Side chain changes in a minibinder against a sablefish interleukin-15-like protein

The starting design was a 92-residue minibinder with one helix and six strands, set against interleukin-15-like isoform X1 from Anoplopoma fimbria. Nothing was measured in a lab: all structures and outcomes were computed.

Target: MLRGRLSPASLYLCLVCLLGLPTQPAAKPCRTEDLLTRLNKTIINTTLQDLTSRLYTPTREDFQQKCPRSTLRCLSAEIHVLFEEWKTITVQAPGELRMKSMLEKLQLYFSEKEPMCRKCELLQEKNAEEFLKQLHEIIQMANMICSKDF

Starting design: SDDVFRVLMRVRDIDGNEIDKFFEAKSVEEIVARVRYQIAPYDVAEITLNIEIPAGETAIIRLIAEEPKSEDGTLPLVVEHDGKVARVTVQN

In silico complex, binder last:
């Protein structure tokens, strides 16, 4: 091993060792860029117009005021509903898994204390396009919050 | 001094979507932290790291997820460099 210089083989060994260590308590993942990119691609998918789902759609106030975690949970559940219909109408439906996973992880960034949150089933229903645009706005707000914290 | 790693990271998820990210890191620990951050929110299929080491040498390291995350949130990875492989389990 050469002192003061890191070879590619040494880098590899170091990386392998560090990846195997337990996760330290770190700032919760708060990255929205990949989610926003995927939402933009989803919104411009031309098969979106063929969907008939009516989706419970939280408002910006639901997210901003008292219920960010419940809001994100509701959006994640409705994303599943939407993509299940999408898969039945075309083989070219966009993939759901990464968006759902990112929404679930994003929930963990926000406080668990939400004392008076509306159930998802009580929210206004909107069509797929309106729902996805509202989701995009909510994720943009989450991105601004995350940017302040980093 | 310019003691930074220059990293091009390509992340491919299980749906086949790819995202390229470029960043600088002062240590291998920072590179690992960026990798962990990428795998935390979603199911990764492969991460490729093209790393320019401060001494000028380059390393290409591939992290391959042959299975999805376990129910407890852990992800087994095959980490490959220059034909050599190691298996690690990453917990986020």

The binder lay against a hydrophobic helix near the target's N-terminus. Its Val28, Val32 and several strand residues covered target Leu11, Tyr12, Leu15, Val16, Leu18 and Leu19, and its Arg36 hydrogen-bonded to the backbone at that helix's end. Further along, binder Asp13, Lys21 and Tyr42 met a charged target patch that included Glu33, Asp34, Arg38 and Arg98.

Every change was made to the binder. The template means the best design so far, initially the starting one.

1. With glutamine in place of Ala40, predicted binding stayed about the same. The alanine, on the binder's helix, had only grazed target Lys105. Glutamine rested against target Pro29, but binder Arg36 and Gln91 lost their hydrogen bonds to target Thr23, so gain and loss may have cancelled. The template was kept.

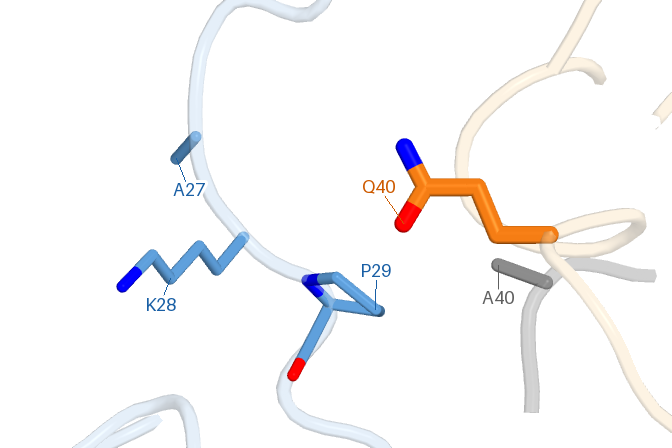
Glutamine in place of Ala40 near target Lys28 and Pro29, with the old side chain gray, the new one orange and target residues blue. In every panel, a dashed line is a polar contact in that particular model; some don't hold up in repeat predictions, and the text doesn't count them.

2. Tryptophan in place of both Phe5 and Tyr42, asparagine in place of Lys84 and proline in place of Val90 brought a large loss in predicted complex formation. Phe5 and Val90 had touched target Leu6 and Leu19, while Tyr42 and the Lys84 backbone had hydrogen-bonded to target Asp34 and Tyr12. The variant could not be placed reliably and was dropped. Proline in a strand was one suspect, since it lacks the amide hydrogen used in strand pairing.

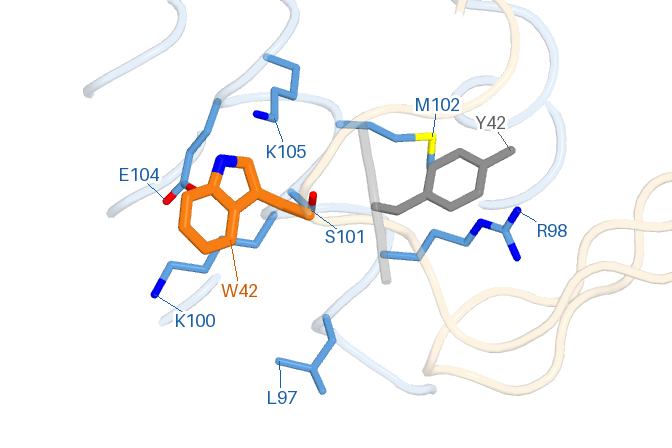
Tryptophan in place of Tyr42, overlaid on the template's pose near target Arg98 and Met102.

3. For phenylalanine in place of Asn17, threonine in place of Tyr42, asparagine in place of Glu57 and methionine in place of Ile61, the computed call was no real difference. Phe17 gained packing against target Thr37, Arg38, Lys41 and Leu97, while Thr42 exchanged the tyrosine's contacts for a hydrogen bond to target Arg31. Asn57 and Met61 kept their predecessors' partners. Opposing effects could have been hidden in this set, which was not adopted.

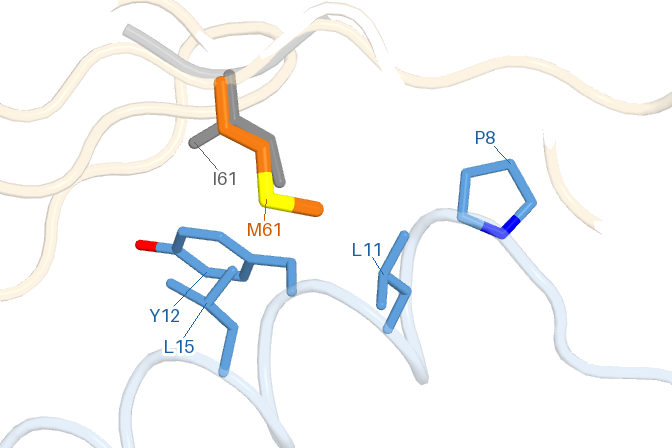
Methionine in place of Ile61, beside target Leu11 and Tyr12.

4. With tryptophan in place of Tyr37, threonine in place of Tyr42, phenylalanine in place of Glu57 and proline in place of Val79, predicted binding deteriorated sharply. Tyr37 had leaned on target Pro29 and Arg31. Val79, in the fifth strand, had contacted target Tyr12 and Val16, with its backbone hydrogen-bonded to that tyrosine. Proline may have disrupted this, but no dependable complex emerged to show it. The template stood.

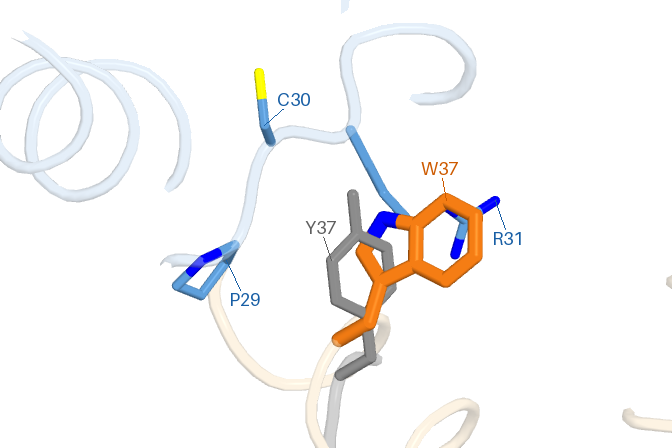
Tryptophan in place of Tyr37, overlaid on the template's pose near target Pro29 and Arg31.

5. Threonine in place of Asn17, glutamine in place of Glu29, tryptophan in place of Ile31 and tyrosine in place of Glu80 meant a heavy loss for modelled complex formation. Glu29 had lain against target Leu18, and the others had hardly reached the target, so the old contacts explained little. Bulky tryptophan might have crowded the binder's own core, though the variant's placement was too uncertain to interpret. It was discarded.

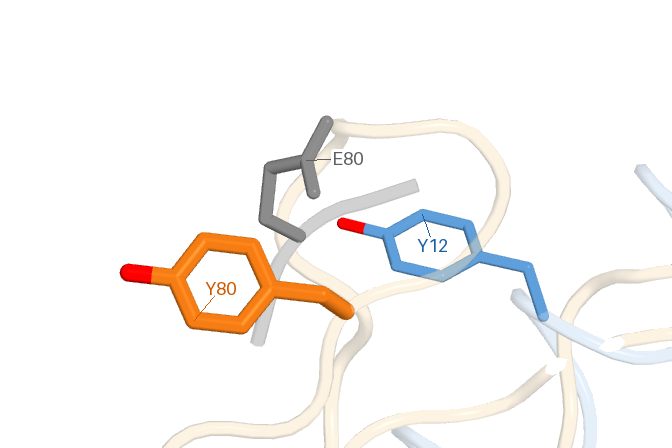
Tyrosine in place of Glu80, overlaid on the template's pose near target Tyr12.

6. For leucine in place of both Ile19 and Val90, asparagine in place of Gln38 and glycine in place of Leu49, the prediction was far worse. Ile19 had touched target Asp34 and Val90 target Leu19, while the other two were marginal to the interface. No trustworthy arrangement was found, and the template stayed. Glycine favors strands poorly and leaves a cavity when it replaces leucine, so damage to the fold was plausible.

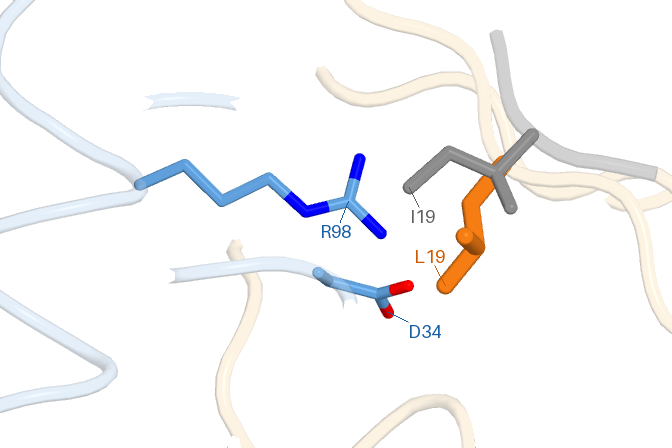
Leucine in place of Ile19, overlaid on the template's pose near target Asp34 and Arg98.

7. With glutamine in place of Pro41, predicted binding improved greatly. The proline, at the end of the binder's helix, had rested on target Met102. Glutamine hydrogen-bonded to the backbone of target Cys30 and Glu33, and its own backbone bonded to target Arg31. A flexible amide probably suited this polar stretch better than a ring unable to donate hydrogen bonds. Nearby, binder Asp15 gained a salt bridge to target Arg38, while binder Asp13 lost its bridge to target Arg98. This became the template.

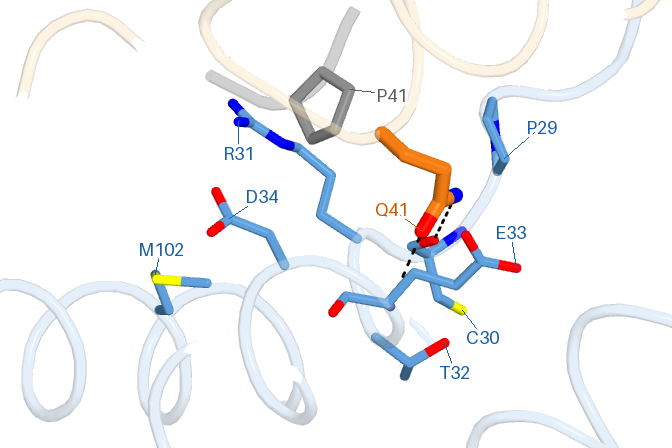
Glutamine in place of Pro41, with target Cys30, Arg31, Glu33 and Met102.

8. Tyrosine in place of His81 made essentially no difference to predicted complex formation. The larger loop residue stayed against target Tyr12 and also reached target Pro8, but the backbone of binder Lys84 lost its hydrogen bond to that Tyr12. The exchange appeared to be even and was not carried forward.

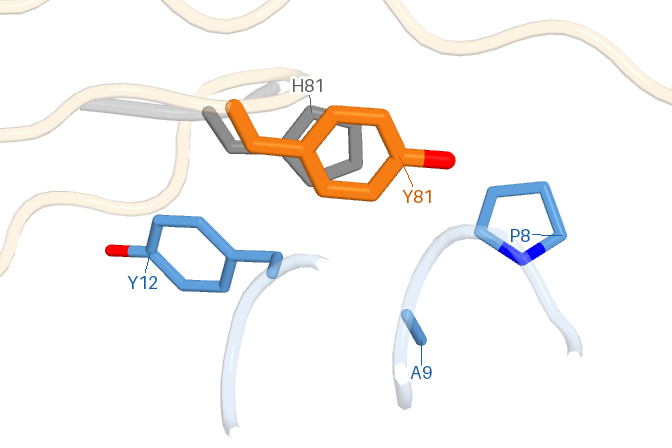
Tyrosine in place of His81, beside target Pro8 and Tyr12.

9. For phenylalanine in place of Asn17 alone, the computed call was worse. The asparagine, on the second strand, had been touching target Lys41. The ring also reached target Arg38 and Leu97, but binder Gln41 lost its hydrogen bond to the backbone of target Cys30. The added bulk may have disturbed the fit around Gln41, which was absent when trial 3 tolerated Phe17 among other changes. Asn17 stayed.

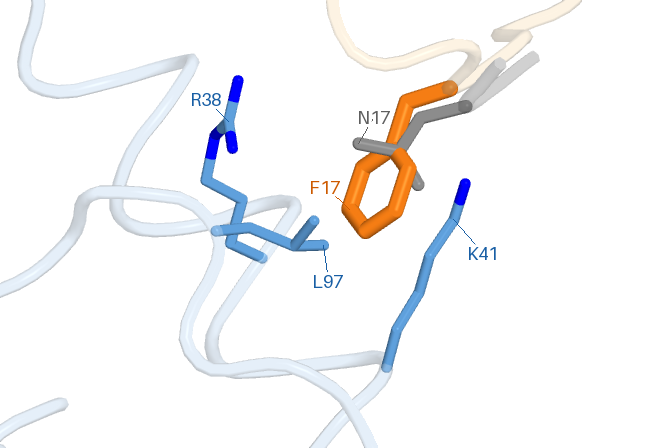
Phenylalanine in place of Asn17, with target Arg38, Lys41 and Leu97.

10. Tyrosine in place of Phe5, leucine in place of Ile31, aspartate in place of Glu57 and proline in place of Lys84 gave a gain in predicted complex formation. Phe5 had only brushed target Leu11, whereas Tyr5 lay against target Arg3, Gly4 and Leu11, its hydroxyl allowing a hydrogen bond to the Arg3 backbone. Leu31 made fuller contact with target Leu15, Asp57 stayed on target Pro8, and Pro84 held no lasting contact. Tyr5 and Leu31 looked the likeliest contributors, but neither was isolated. All four entered the template.

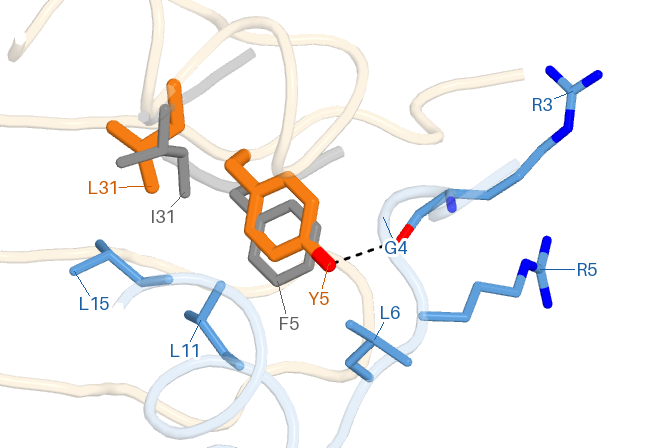
Tyrosine in place of Phe5 and leucine in place of Ile31, with target Arg3, Gly4, Leu11 and Leu15.

11. With glutamine in place of Ala40, lysine in place of Tyr42, threonine in place of Ile53 and tyrosine in place of His81, predicted binding fell steeply. Tyr42 had by now been hydrogen-bonding to target Thr37 and the Glu33 backbone, Ile53 covering target Pro8 and Leu11, and Ala40 touching target Phe150. Disturbing any of these could have mattered, although the changes at 40 and 81 had each been neutral on earlier templates. The variant had no reliable placement and was set aside.

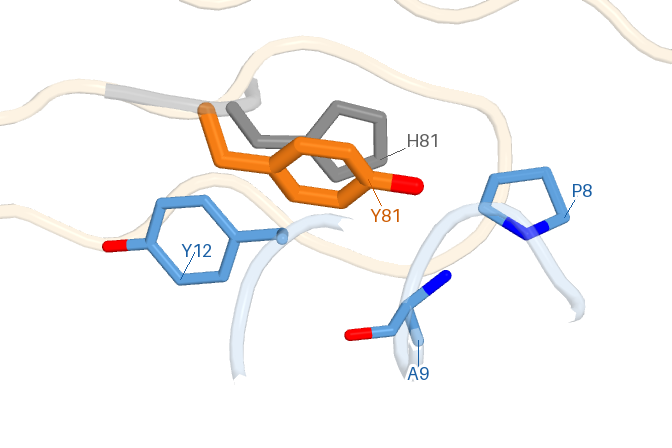
Tyrosine in place of His81, overlaid on the template's pose near target Pro8 and Tyr12.

12. For phenylalanine in place of Tyr5, proline in place of Gln41, glutamate in place of Asp57 and lysine in place of Pro84, the computed call was far worse. These reversions left only Leu31 different from the start. The binder shifted, and the hydrogen bonds from positions 5 and 41 vanished, leaving Phe5 against target Leu6 and Pro41 against target Arg31. Leu31 alone evidently could not sustain the gains, and the template was retained.

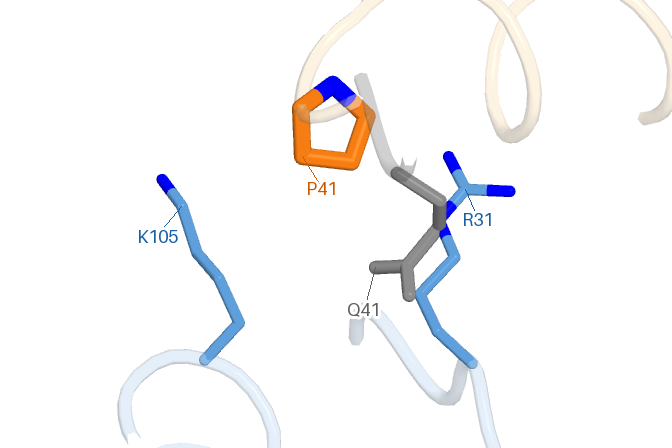
Proline in place of Gln41, with the old binder overlaid on the new pose near target Arg31 and Lys105.

13. With phenylalanine in place of Asn17 on the current template, predicted binding deteriorated greatly. Asn17 had been hydrogen-bonding to target Lys41. The ring packed against target Thr37, Lys41 and Leu97 but could not replace that bond. Binder Gln41 also lost its bond to the backbone of target Thr32, and binder Ala40 left target Phe150. As in trial 9, extra packing seemed to cost polar contacts, and the change was rejected.

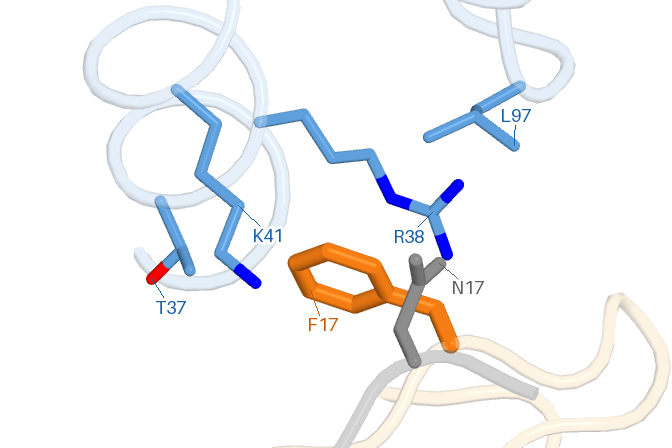
Phenylalanine in place of Asn17, with target Thr37, Arg38, Lys41 and Leu97.

14. Glutamate in place of Asp57 had little consequence for modelled complex formation. Either acid sat against target Pro8 from the fourth strand, although binder Asp3 stopped packing against target Arg5. This suggested that the shorter acid had contributed little in trial 10. The template kept Asp57.

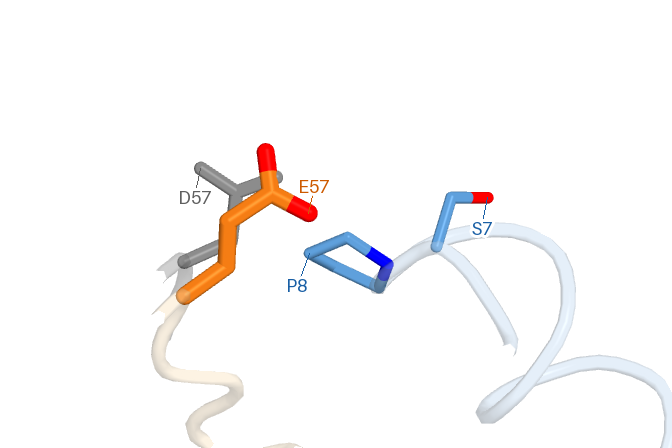
Glutamate in place of Asp57, beside target Ser7 and Pro8.

15. For glutamine in place of Asp3, threonine in place of Arg36, phenylalanine in place of Tyr42 and tryptophan in place of Asp43, the prediction was far worse. Asp3 and Asp43 had formed salt bridges with target Arg5 and Arg31. Arg36 had bonded to the backbone of target Leu18, Leu19 and Leu21, probably beyond threonine's reach, and phenylalanine lacked the hydroxyl of Tyr42. With so many polar groups removed and no credible complex, no single change could be blamed. None was kept.

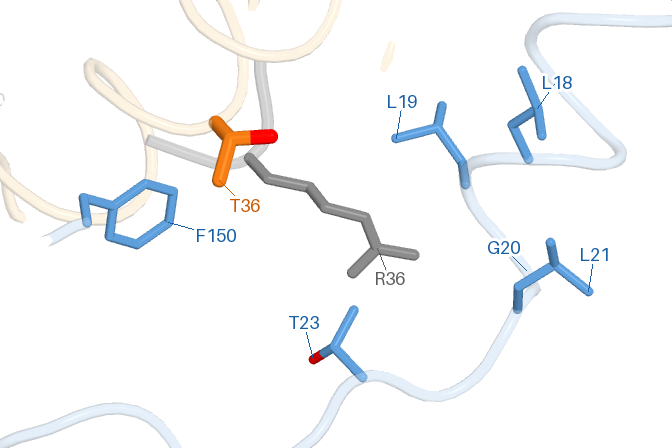
Threonine in place of Arg36, overlaid on the template's pose near target Leu18, Leu19 and Leu21.

The best design came from trial 10 and was predicted to bind far better than the start. It carried Gln41 from trial 7, plus Tyr5, Leu31, Asp57 and Pro84.

Final design: SDDVYRVLMRVRDIDGNEIDKFFEAKSVEELVARVRYQIAQYDVAEITLNIEIPAGDTAIIRLIAEEPKSEDGTLPLVVEHDGPVARVTVQN

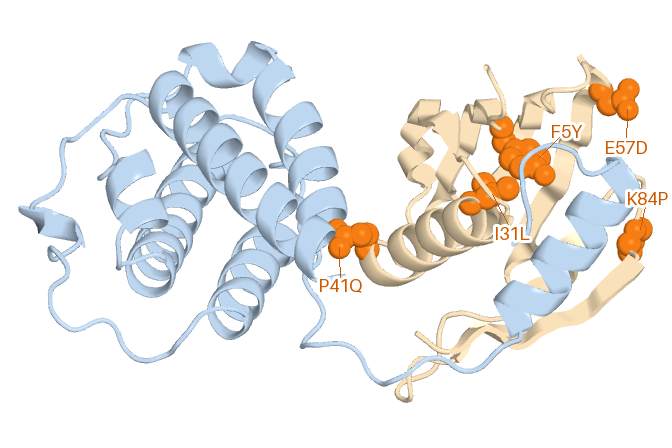
The final complex, with the target pale blue, the binder pale orange and side chains that differ from the start as orange spheres.

The predictions favored a binder that covered the target's leucine-rich helix with aliphatic side chains, notably at binder positions 28, 31, 32, 53, 61, 79 and 90, and offered hydrogen bonds to exposed target backbone around it. Glutamine at 41 had the clearest support, while Arg36, Tyr42 and Tyr5 played similar roles but were never changed alone. At the charged patch, the preferred design had a small polar asparagine at 17 and aspartates at 15 and 43 facing target arginines. Position 57 accepted either acid, and 81 either histidine or tyrosine. The predictions argued against proline at 41, against phenylalanine at 17 once Gln41 was present and, less certainly, against putting proline or glycine into the strands.